A phenylalanine on one of the target's helices lies amid a binding site that mixes hydrophobic side chains with lysine, arginine and asparagine. The target is a polymerase beta nucleotidyltransferase domain-containing protein from the Microgenomates group, and the sequence used may be a single domain of it.

Target sequence: MNLEDIRKKHNLSLILMHGSRVSGKTHPKSDTDIAVMQKDGSRKIDLLGLYGNFAKIFKTSSVDIVNLTHANPLLLFTVARKSKLLAGSQKDYNKFKLLAFHRYSDYQPYLKMEAEFVRERIAAYAQS

Starting minibinder, 64 residues long: MTPEERLEALFRSVGQTPMTAENARRWADEALNIQSEMPDPDLADQAFKLAFYLYQQEKELEAQ

Modelled complex:
Amino acid sequence: MNLEDIRKKHNLSLILMHGSRVSGKTHPKSDTDIAVMQKDGSRKIDLLGLYGNFAKIFKTSSVDIVNLTHANPLLLFTVARKSKLLAGSQKDYNKFKLLAFHRYSDYQPYLKMEAEFVRERIAAYAQS
Amino acid sequence: MTPEERLEALFRSVGQTPMTAENARRWADEALNIQSEMPDPDLADQAFKLAFYLYQQEKELEAQ
Repeated sequence: MNLEDIRKKHNLSLILMHGSRVSGKTHPKSDTDIAVMQKDGSRKIDLLGLYGNFAKIFKTSSVDIVNLTHANPLLLFTVARKSKLLAGSQKDYNKFKLLAFHRYSDYQPYLKMEAEFVRERIAAYAQS
Repeated sequence: MTPEERLEALFRSVGQTPMTAENARRWADEALNIQSEMPDPDLADQAFKLAFYLYQQEKELEAQ
């Protein structure tokens, strides 16, 4: 059973890789960090089934699964910033990132510092 | 075009074109697509930051 089969079986819109495996700075014993998003957040999720499926695909028992469907804004933003799409459409992935932006943007003063970086890069390229 | 070339072109377009809510949204969507295709993690993060900035600008422009 491949990742798309798992996604459909569990009624997920997305399966993502996140955490240290995405950054490329992993130790040999690092967890495989998987994030999932449900198509319908009112339905129950079979976490034991997902663990079994992912452990088989990634050939490891060191799998950590987070459900993004009702996650707090910091977790959503962290995954949106650094993740890899394993299963699901790019359209749904972009919708997830937009949700993360909206949930996070209203409450974090750190965003002003990142906006300044972007403005500086825009100005630099506009002169060329 | 490579994702790197697309990101540079996008930054240039944003800097050379008067911003509206419509083009801010369109550019932000493109930045997210570039992020997903970008092999270099530092450039992927720049694309993410650009997308987030542009969505914030769209929201501010629509509120006027």

Every structure and binding outcome described here was computed, and none was measured.

That phenylalanine, F101, was surrounded by the binder's L32 from helix 2 and F48, A51, F52 and Y55 from helix 3. Helix 2 also made hydrogen bonds to the target's Q90, N94 and K97, while helix 1 lay against the target's I122 and Y125. Each trial mutated the parent sequence, meaning the best design up to that point.

Trial 1 made N33Y in helix 2, and the variant was predicted to bind worse. The asparagine had formed a hydrogen bond with the target's N94. With tyrosine, the binder could not be placed reliably, so it is only an inference that a bulky ring was a poor substitute for the small amide. N33 stayed.

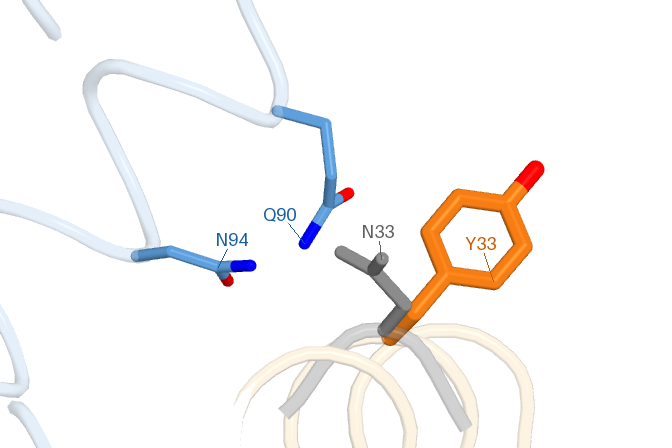
N33Y is shown near the target's Q90 and N94, with the old side chain in gray, the new one in orange and target residues in blue. Each close-up shows one of several predicted models, with close polar atoms joined by dashes; a bond that most other predictions lack is treated as absent in the text.

In trial 2, A51R in helix 3 was computed to be unfavorable and was dropped. The alanine had rested against the target's F101, and the arginine variant gave no dependable model of the complex. A long, charged side chain was probably hard to accommodate where a methyl group had met an aromatic ring.

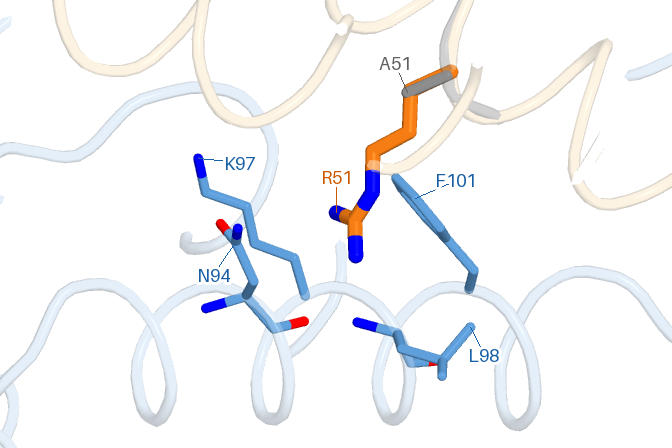
A51R is overlaid on the earlier design's pose, beside the target's N94, K97, L98 and F101.

Trial 3 introduced Q56I, also in helix 3, and the modelled interface improved. Glutamine had only grazed the target's S105, whereas isoleucine lightly met both S105 and L111. A nonpolar side chain may have suited this edge of the site, although the contacts were faint and the binder's S36 lost its hydrogen bond to the target's K97. Q56I entered the parent sequence.

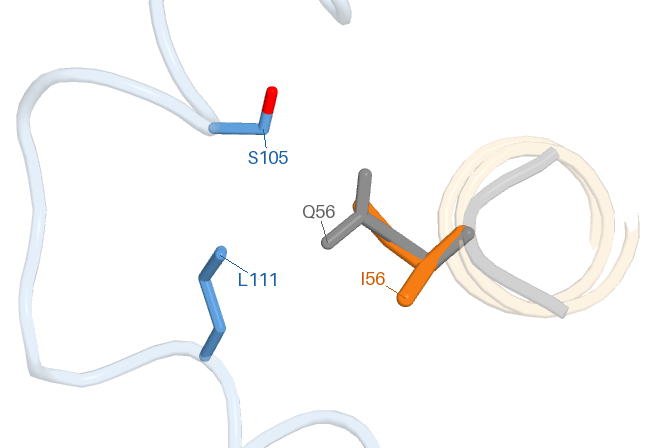
Q56I appears with S105 and L111 of the target.

A28T, the helix 2 mutation of trial 4, came out far ahead in the prediction. Alanine had made no consistent contact with the target, while threonine just reached its L98 and F101. The larger side chain may have filled a little space beside this hydrophobic patch, but such light contact does not fully explain so large a gain. A28T was carried forward with Q56I.

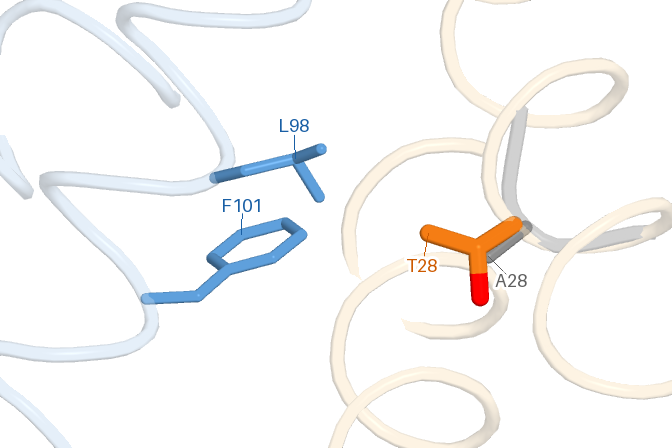
A28T is drawn beside the target's L98 and F101.

Trial 5 tested Y55L in helix 3, which was predicted to be strongly deleterious. Tyrosine had lain against the target's F101 and H102. Leucine kept both neighbors, and the binder's K59 even gained a hydrogen bond to the target's S105. The identity of the partners thus did not explain the loss, though a flat ring plausibly fitted these aromatic residues better than a branched chain. Y55 was retained.

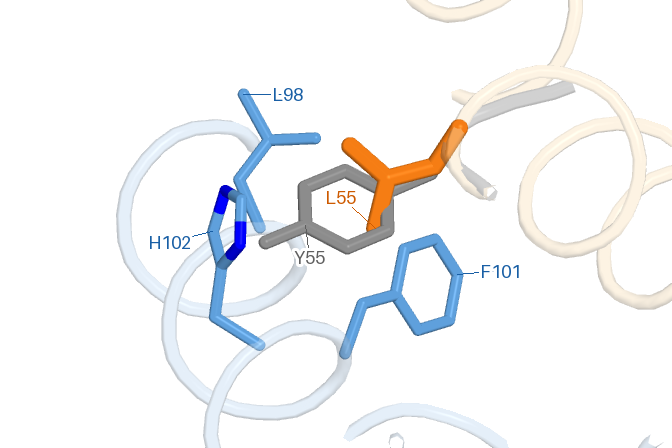
Y55L is shown with the target's L98, F101 and H102.

Trial 6 made Y55I at the same position, and this variant was predicted to bind far worse. In place of the tyrosine's contacts with the target's F101 and H102, there was no trustworthy bound arrangement to inspect. Together with the leucine result, this suggested that hydrophobicity alone was insufficient here. The parent sequence was unchanged.

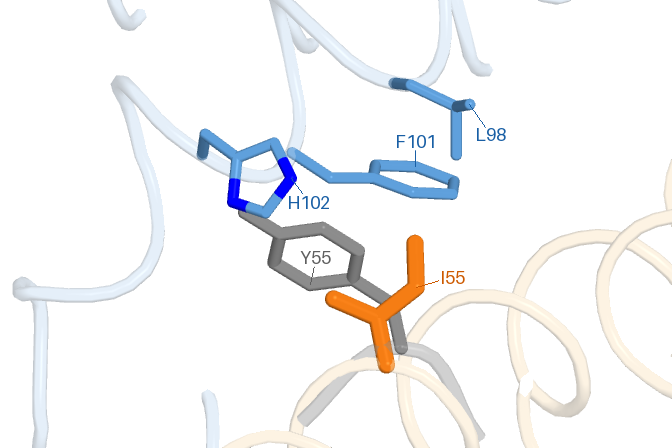
Y55I is seen next to L98, F101 and H102 of the target.

With L32I in trial 7, the modelled interface deteriorated sharply. From helix 2, either isomer contacted the target's N94, K97, L98 and F101. Elsewhere, however, the binder's Q16 lost its packing and its hydrogen bond to the backbone of the target's A126, and the binder's K49 left the target's E114. Branching closer to the backbone may have shifted how the whole binder sat. Leucine was kept.

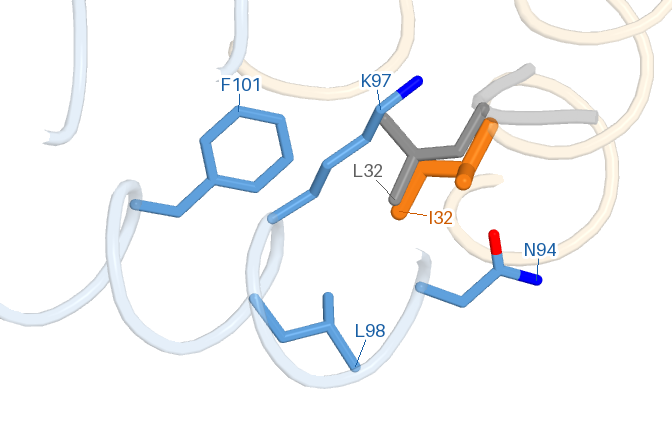
L32I is drawn among the target's N94, K97, L98 and F101.

Trial 8 put Q35R into helix 2, and it came out far behind in the prediction. Glutamine had hydrogen-bonded to the target's K97 and to the backbone of its A80 and R81. The variant's position on the target was uncertain. An amide can both donate and accept hydrogen bonds, whereas arginine's side chain only donates, and its positive charge was probably unwelcome near R81 and K97. The mutation was discarded.

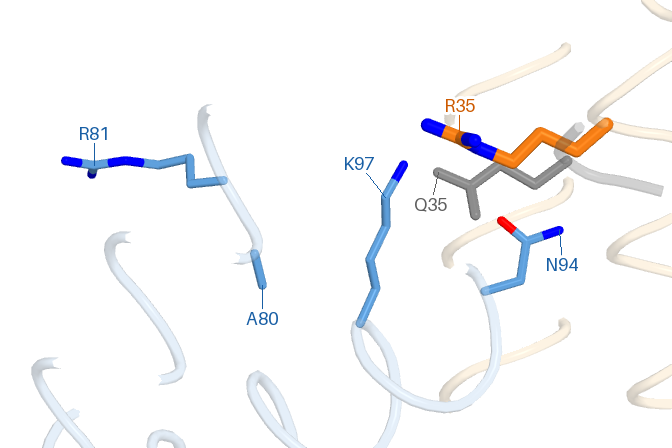
Q35R appears with the target's A80, R81, N94 and K97.

Trial 9 combined D29Q in helix 2 with Q46E in helix 3, and the variant was predicted to bind better. Position 29 went from brushing the target's N94 and L98 to hydrogen-bonding with N94. Position 46 exchanged contact with the target's F117 and a hydrogen bond to its R121 for a salt bridge with that arginine. Meanwhile, the binder's K49 lost contact with the target's E114 and F117, as did the binder's F52 with L111. Either new polar interaction could have outweighed these losses, but neither mutation was tested alone. Both joined the parent sequence.

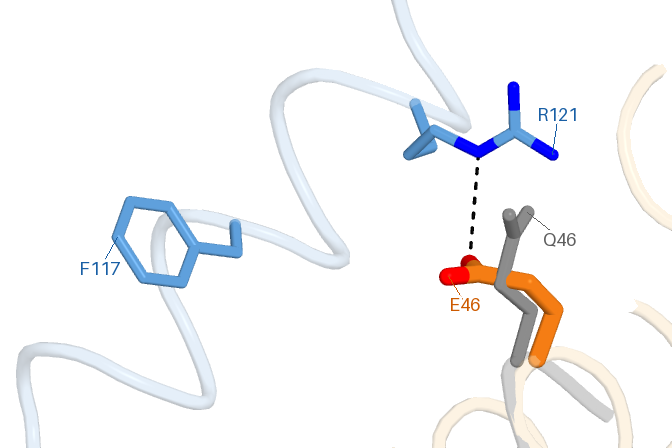
Q46E is shown beside the target's F117 and R121.

In trial 10, L50P was computed to be unfavorable. Leucine had leaned on the target's I122, while proline met V118 instead, and the binder's S36 regained its hydrogen bond to the target's K97. Proline lacks the backbone NH used in helical hydrogen bonding, so strain in helix 3 may have added to the cost of leaving I122. L50 remained.

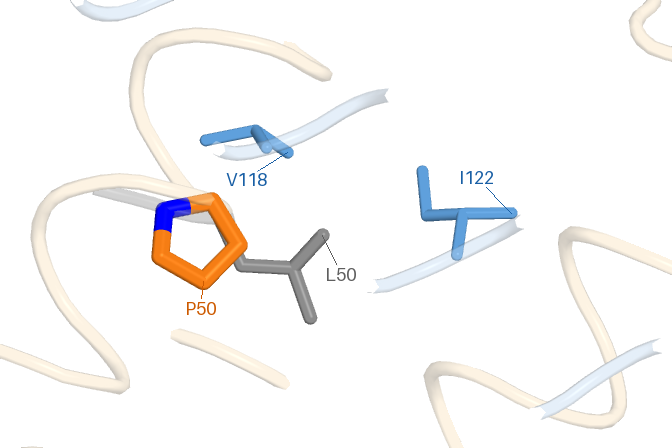
L50P is drawn with V118 and I122 of the target.

Trial 11 paired N33H in helix 2 with K49M in helix 3, and the pair came out behind in the prediction. Histidine made no lasting target contact where asparagine had bonded to N94, and the binder's Q29 and L32 also lost their hold on that target residue. Methionine removed a positive charge from near the target's R81 and settled against R81 and E114, while the binder's Q16 slipped off the target's A126. The losses around N94 were a plausible cause, though this trial alone could not separate the mutations. Neither was kept.

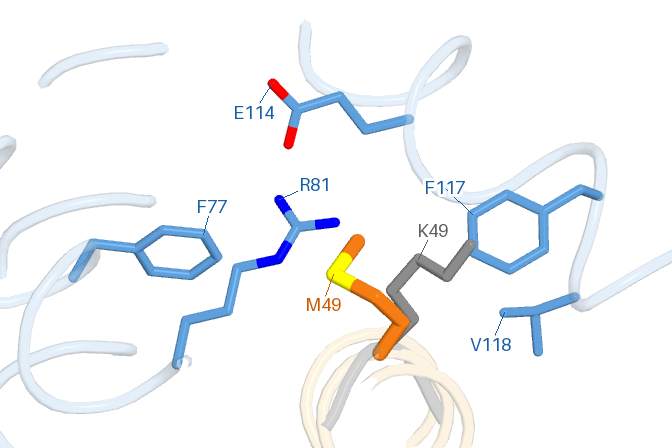
K49M is shown among the target's F77, R81, E114, F117 and V118.

L32P, in trial 12, was predicted to be highly deleterious and was set aside. Leucine's packing against the target's N94, K97, L98 and F101 gave way to a backbone hydrogen bond to K97. The binder's S36 and Y55 gained hydrogen bonds to the target's K97 and H102, respectively, while its Q29 lost the one to N94. The new bonds apparently could not offset lost packing and a likely distortion of helix 2.

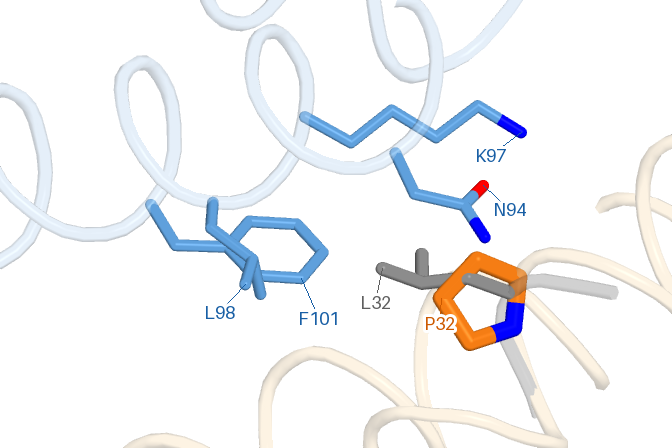
L32P appears alongside the target's N94, K97, L98 and F101.

Trial 13 made A51Y, and the variant was predicted to bind much worse. Alanine had sat against the target's F101, but no reliable complex emerged with tyrosine. Since arginine had also fared poorly here, the simplest inference was a shortage of room, whether the incoming group was charged or aromatic. The parent sequence kept its alanine.

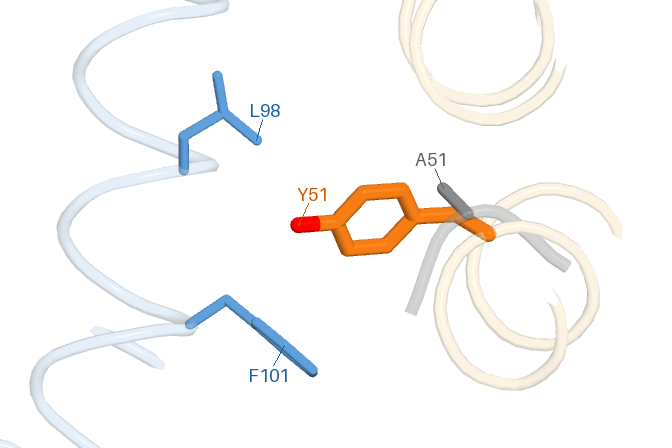
A51Y is drawn next to the target's L98 and F101.

Trial 14 tested Q35M, and the modelled interface deteriorated greatly. Methionine lay along the target's R81 and K97 but did not reproduce glutamine's hydrogen bonds to K97 and the backbone of A80 and R81. The bond from the binder's Q29 to the target's N94 also disappeared. Taken with Q35R, this suggested that the position depended on the hydrogen bonding of a neutral amide. Q35 stayed.

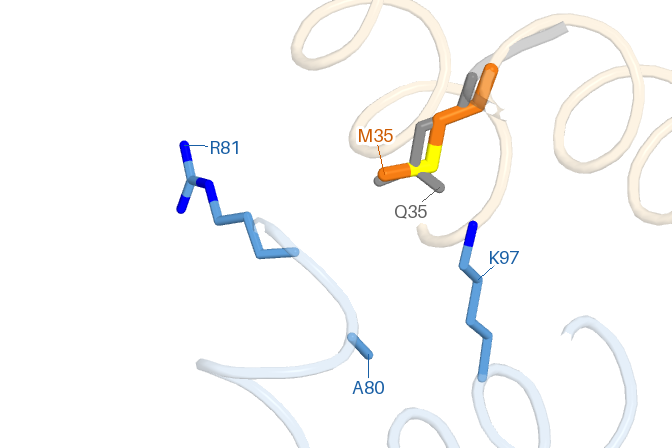
Q35M is shown with A80, R81 and K97 of the target.

In trial 15, V14I in helix 1 was predicted to be neutral. Both side chains contacted the target's I122, and the binder's F52 recovered its contact with the target's L111. There seemed to be room for an extra carbon but little to gain from it, so the parent sequence stood.

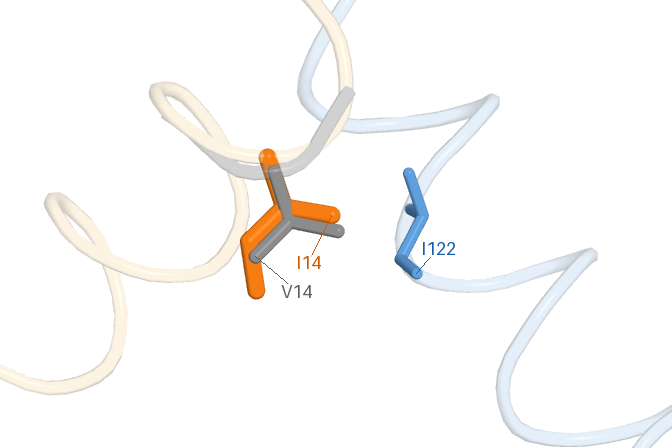
V14I is seen beside the target's I122.

Trial 16 brought together A51V and Y55I, a combination computed to be very unfavorable. Both new residues touched the target's F101, but position 55 no longer reached H102. The binder's L32 lost the target's F101 while gaining a backbone hydrogen bond to K97, and its F52 traded the target's Y104 for L111. Y55I had already been costly in an earlier parent sequence and may have been enough to explain the result, leaving the effect of valine unknown. Neither mutation was adopted.

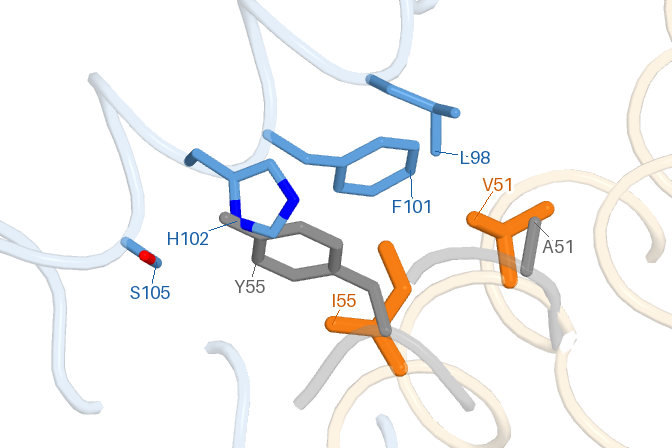
Y55I and A51V are drawn with the target's L98, F101, H102 and S105.

E8I, made in helix 1 in trial 17, came out about level in the prediction. Isoleucine rested against the target's Y125 as glutamate had, and the binder's Y55 gained a hydrogen bond to the target's H102. The contact with Y125 probably relied on the side chain's carbon atoms more than on its charge. E8 was left in place.

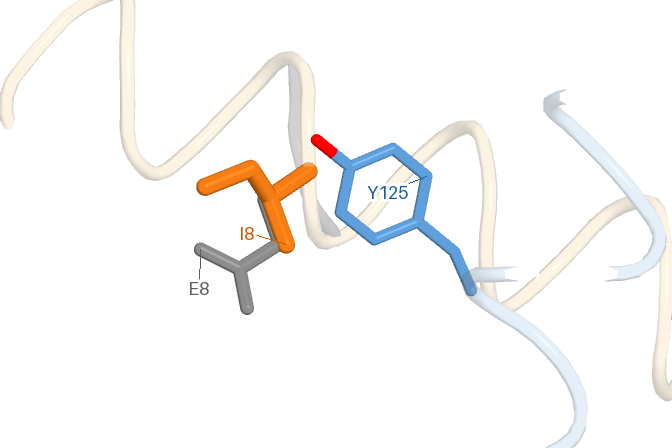
E8I appears next to Y125 of the target.

Trial 18 combined E8R and F11L in helix 1, and the modelled interface was about as good as before. Arginine maintained contact with the target's Y125, and leucine met the same R121, I122 and Y125 as phenylalanine had. The binder's E46 added packing against R121. This face seemed permissive, accepting a charge reversal together with the loss of a ring, but the pair was not carried forward.

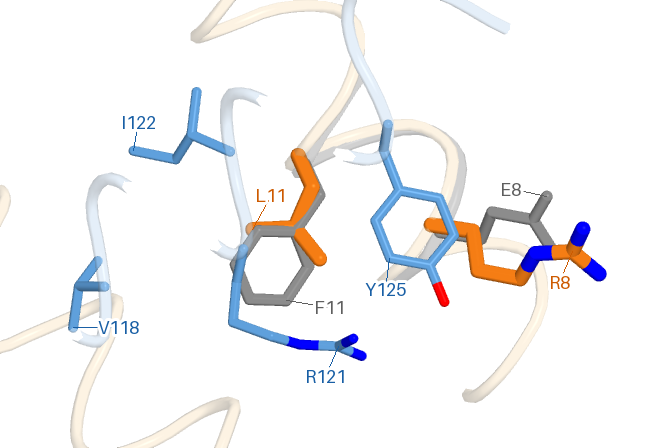
F11L and E8R are shown with the target's V118, R121, I122 and Y125.

Trial 19 tested K49M alone, which was predicted to be neutral and was not kept. Lysine had been close to the like charge of the target's R81, while methionine only skimmed R81, E114 and V118. The binder's R12 gained a hydrogen bond to the backbone of the target's Y125. Removing the apparent repulsion brought no clear benefit, and the result suggested that the loss in trial 11 arose from N33H, alone or through the combination.

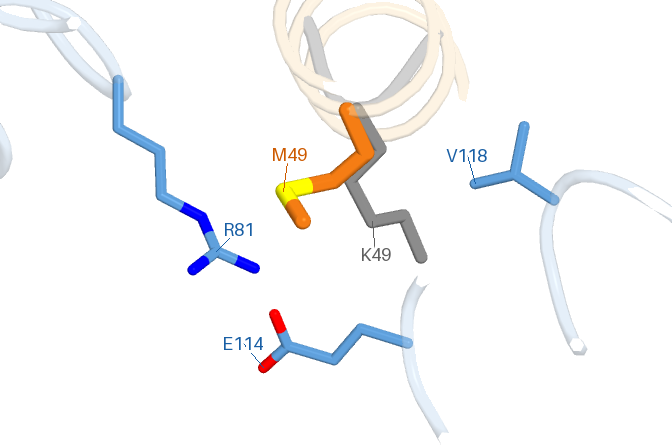
K49M is drawn near the target's R81, E114 and V118.

The best design overall was the one from trial 9, carrying A28T, D29Q, Q46E and Q56I. It was predicted to bind far better than the starting minibinder, and its interface was modelled with confidence.

Final sequence: MTPEERLEALFRSVGQTPMTAENARRWTQEALNIQSEMPDPDLADEAFKLAFYLYIQEKELEAQ

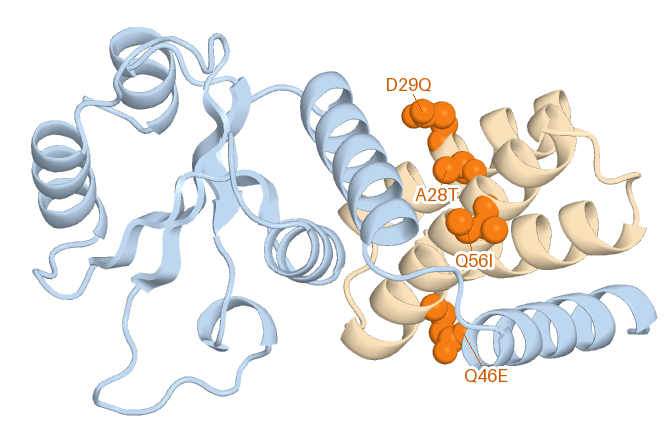
The whole final complex is shown with the target in pale blue, the binder in pale orange and the side chains that differ from the start as orange spheres.

The predictions favored a binder that fitted closely around the target's F101, with leucine at position 32, a small alanine at 51 and an aromatic tyrosine at 55. The binder's F48 and F52 completed this cluster, and its Y53 lay along the target helix bearing V118 and I122, although none of these was mutated. At the margins, they favored threonine at 28, leucine over proline at 50, and isoleucine at 56, which rested against the target's Y110 in the final model.

Among polar residues, the predictions favored glutamine at 35 for the target's K97 and the backbone of A80 and R81, and asparagine at 33 for its N94. Glutamine at 29 and glutamate at 46, facing the target's N94 and R121, were favored as a pair. Binder positions 8, 11, 14 and 49 tolerated the substitutions tried without clear gain. By these predictions, the changes to avoid were bulky side chains at 51, aliphatic replacements for Y55, even a close isomer of L32, loss of the amides at 33 and 35, and proline within the contacting helices.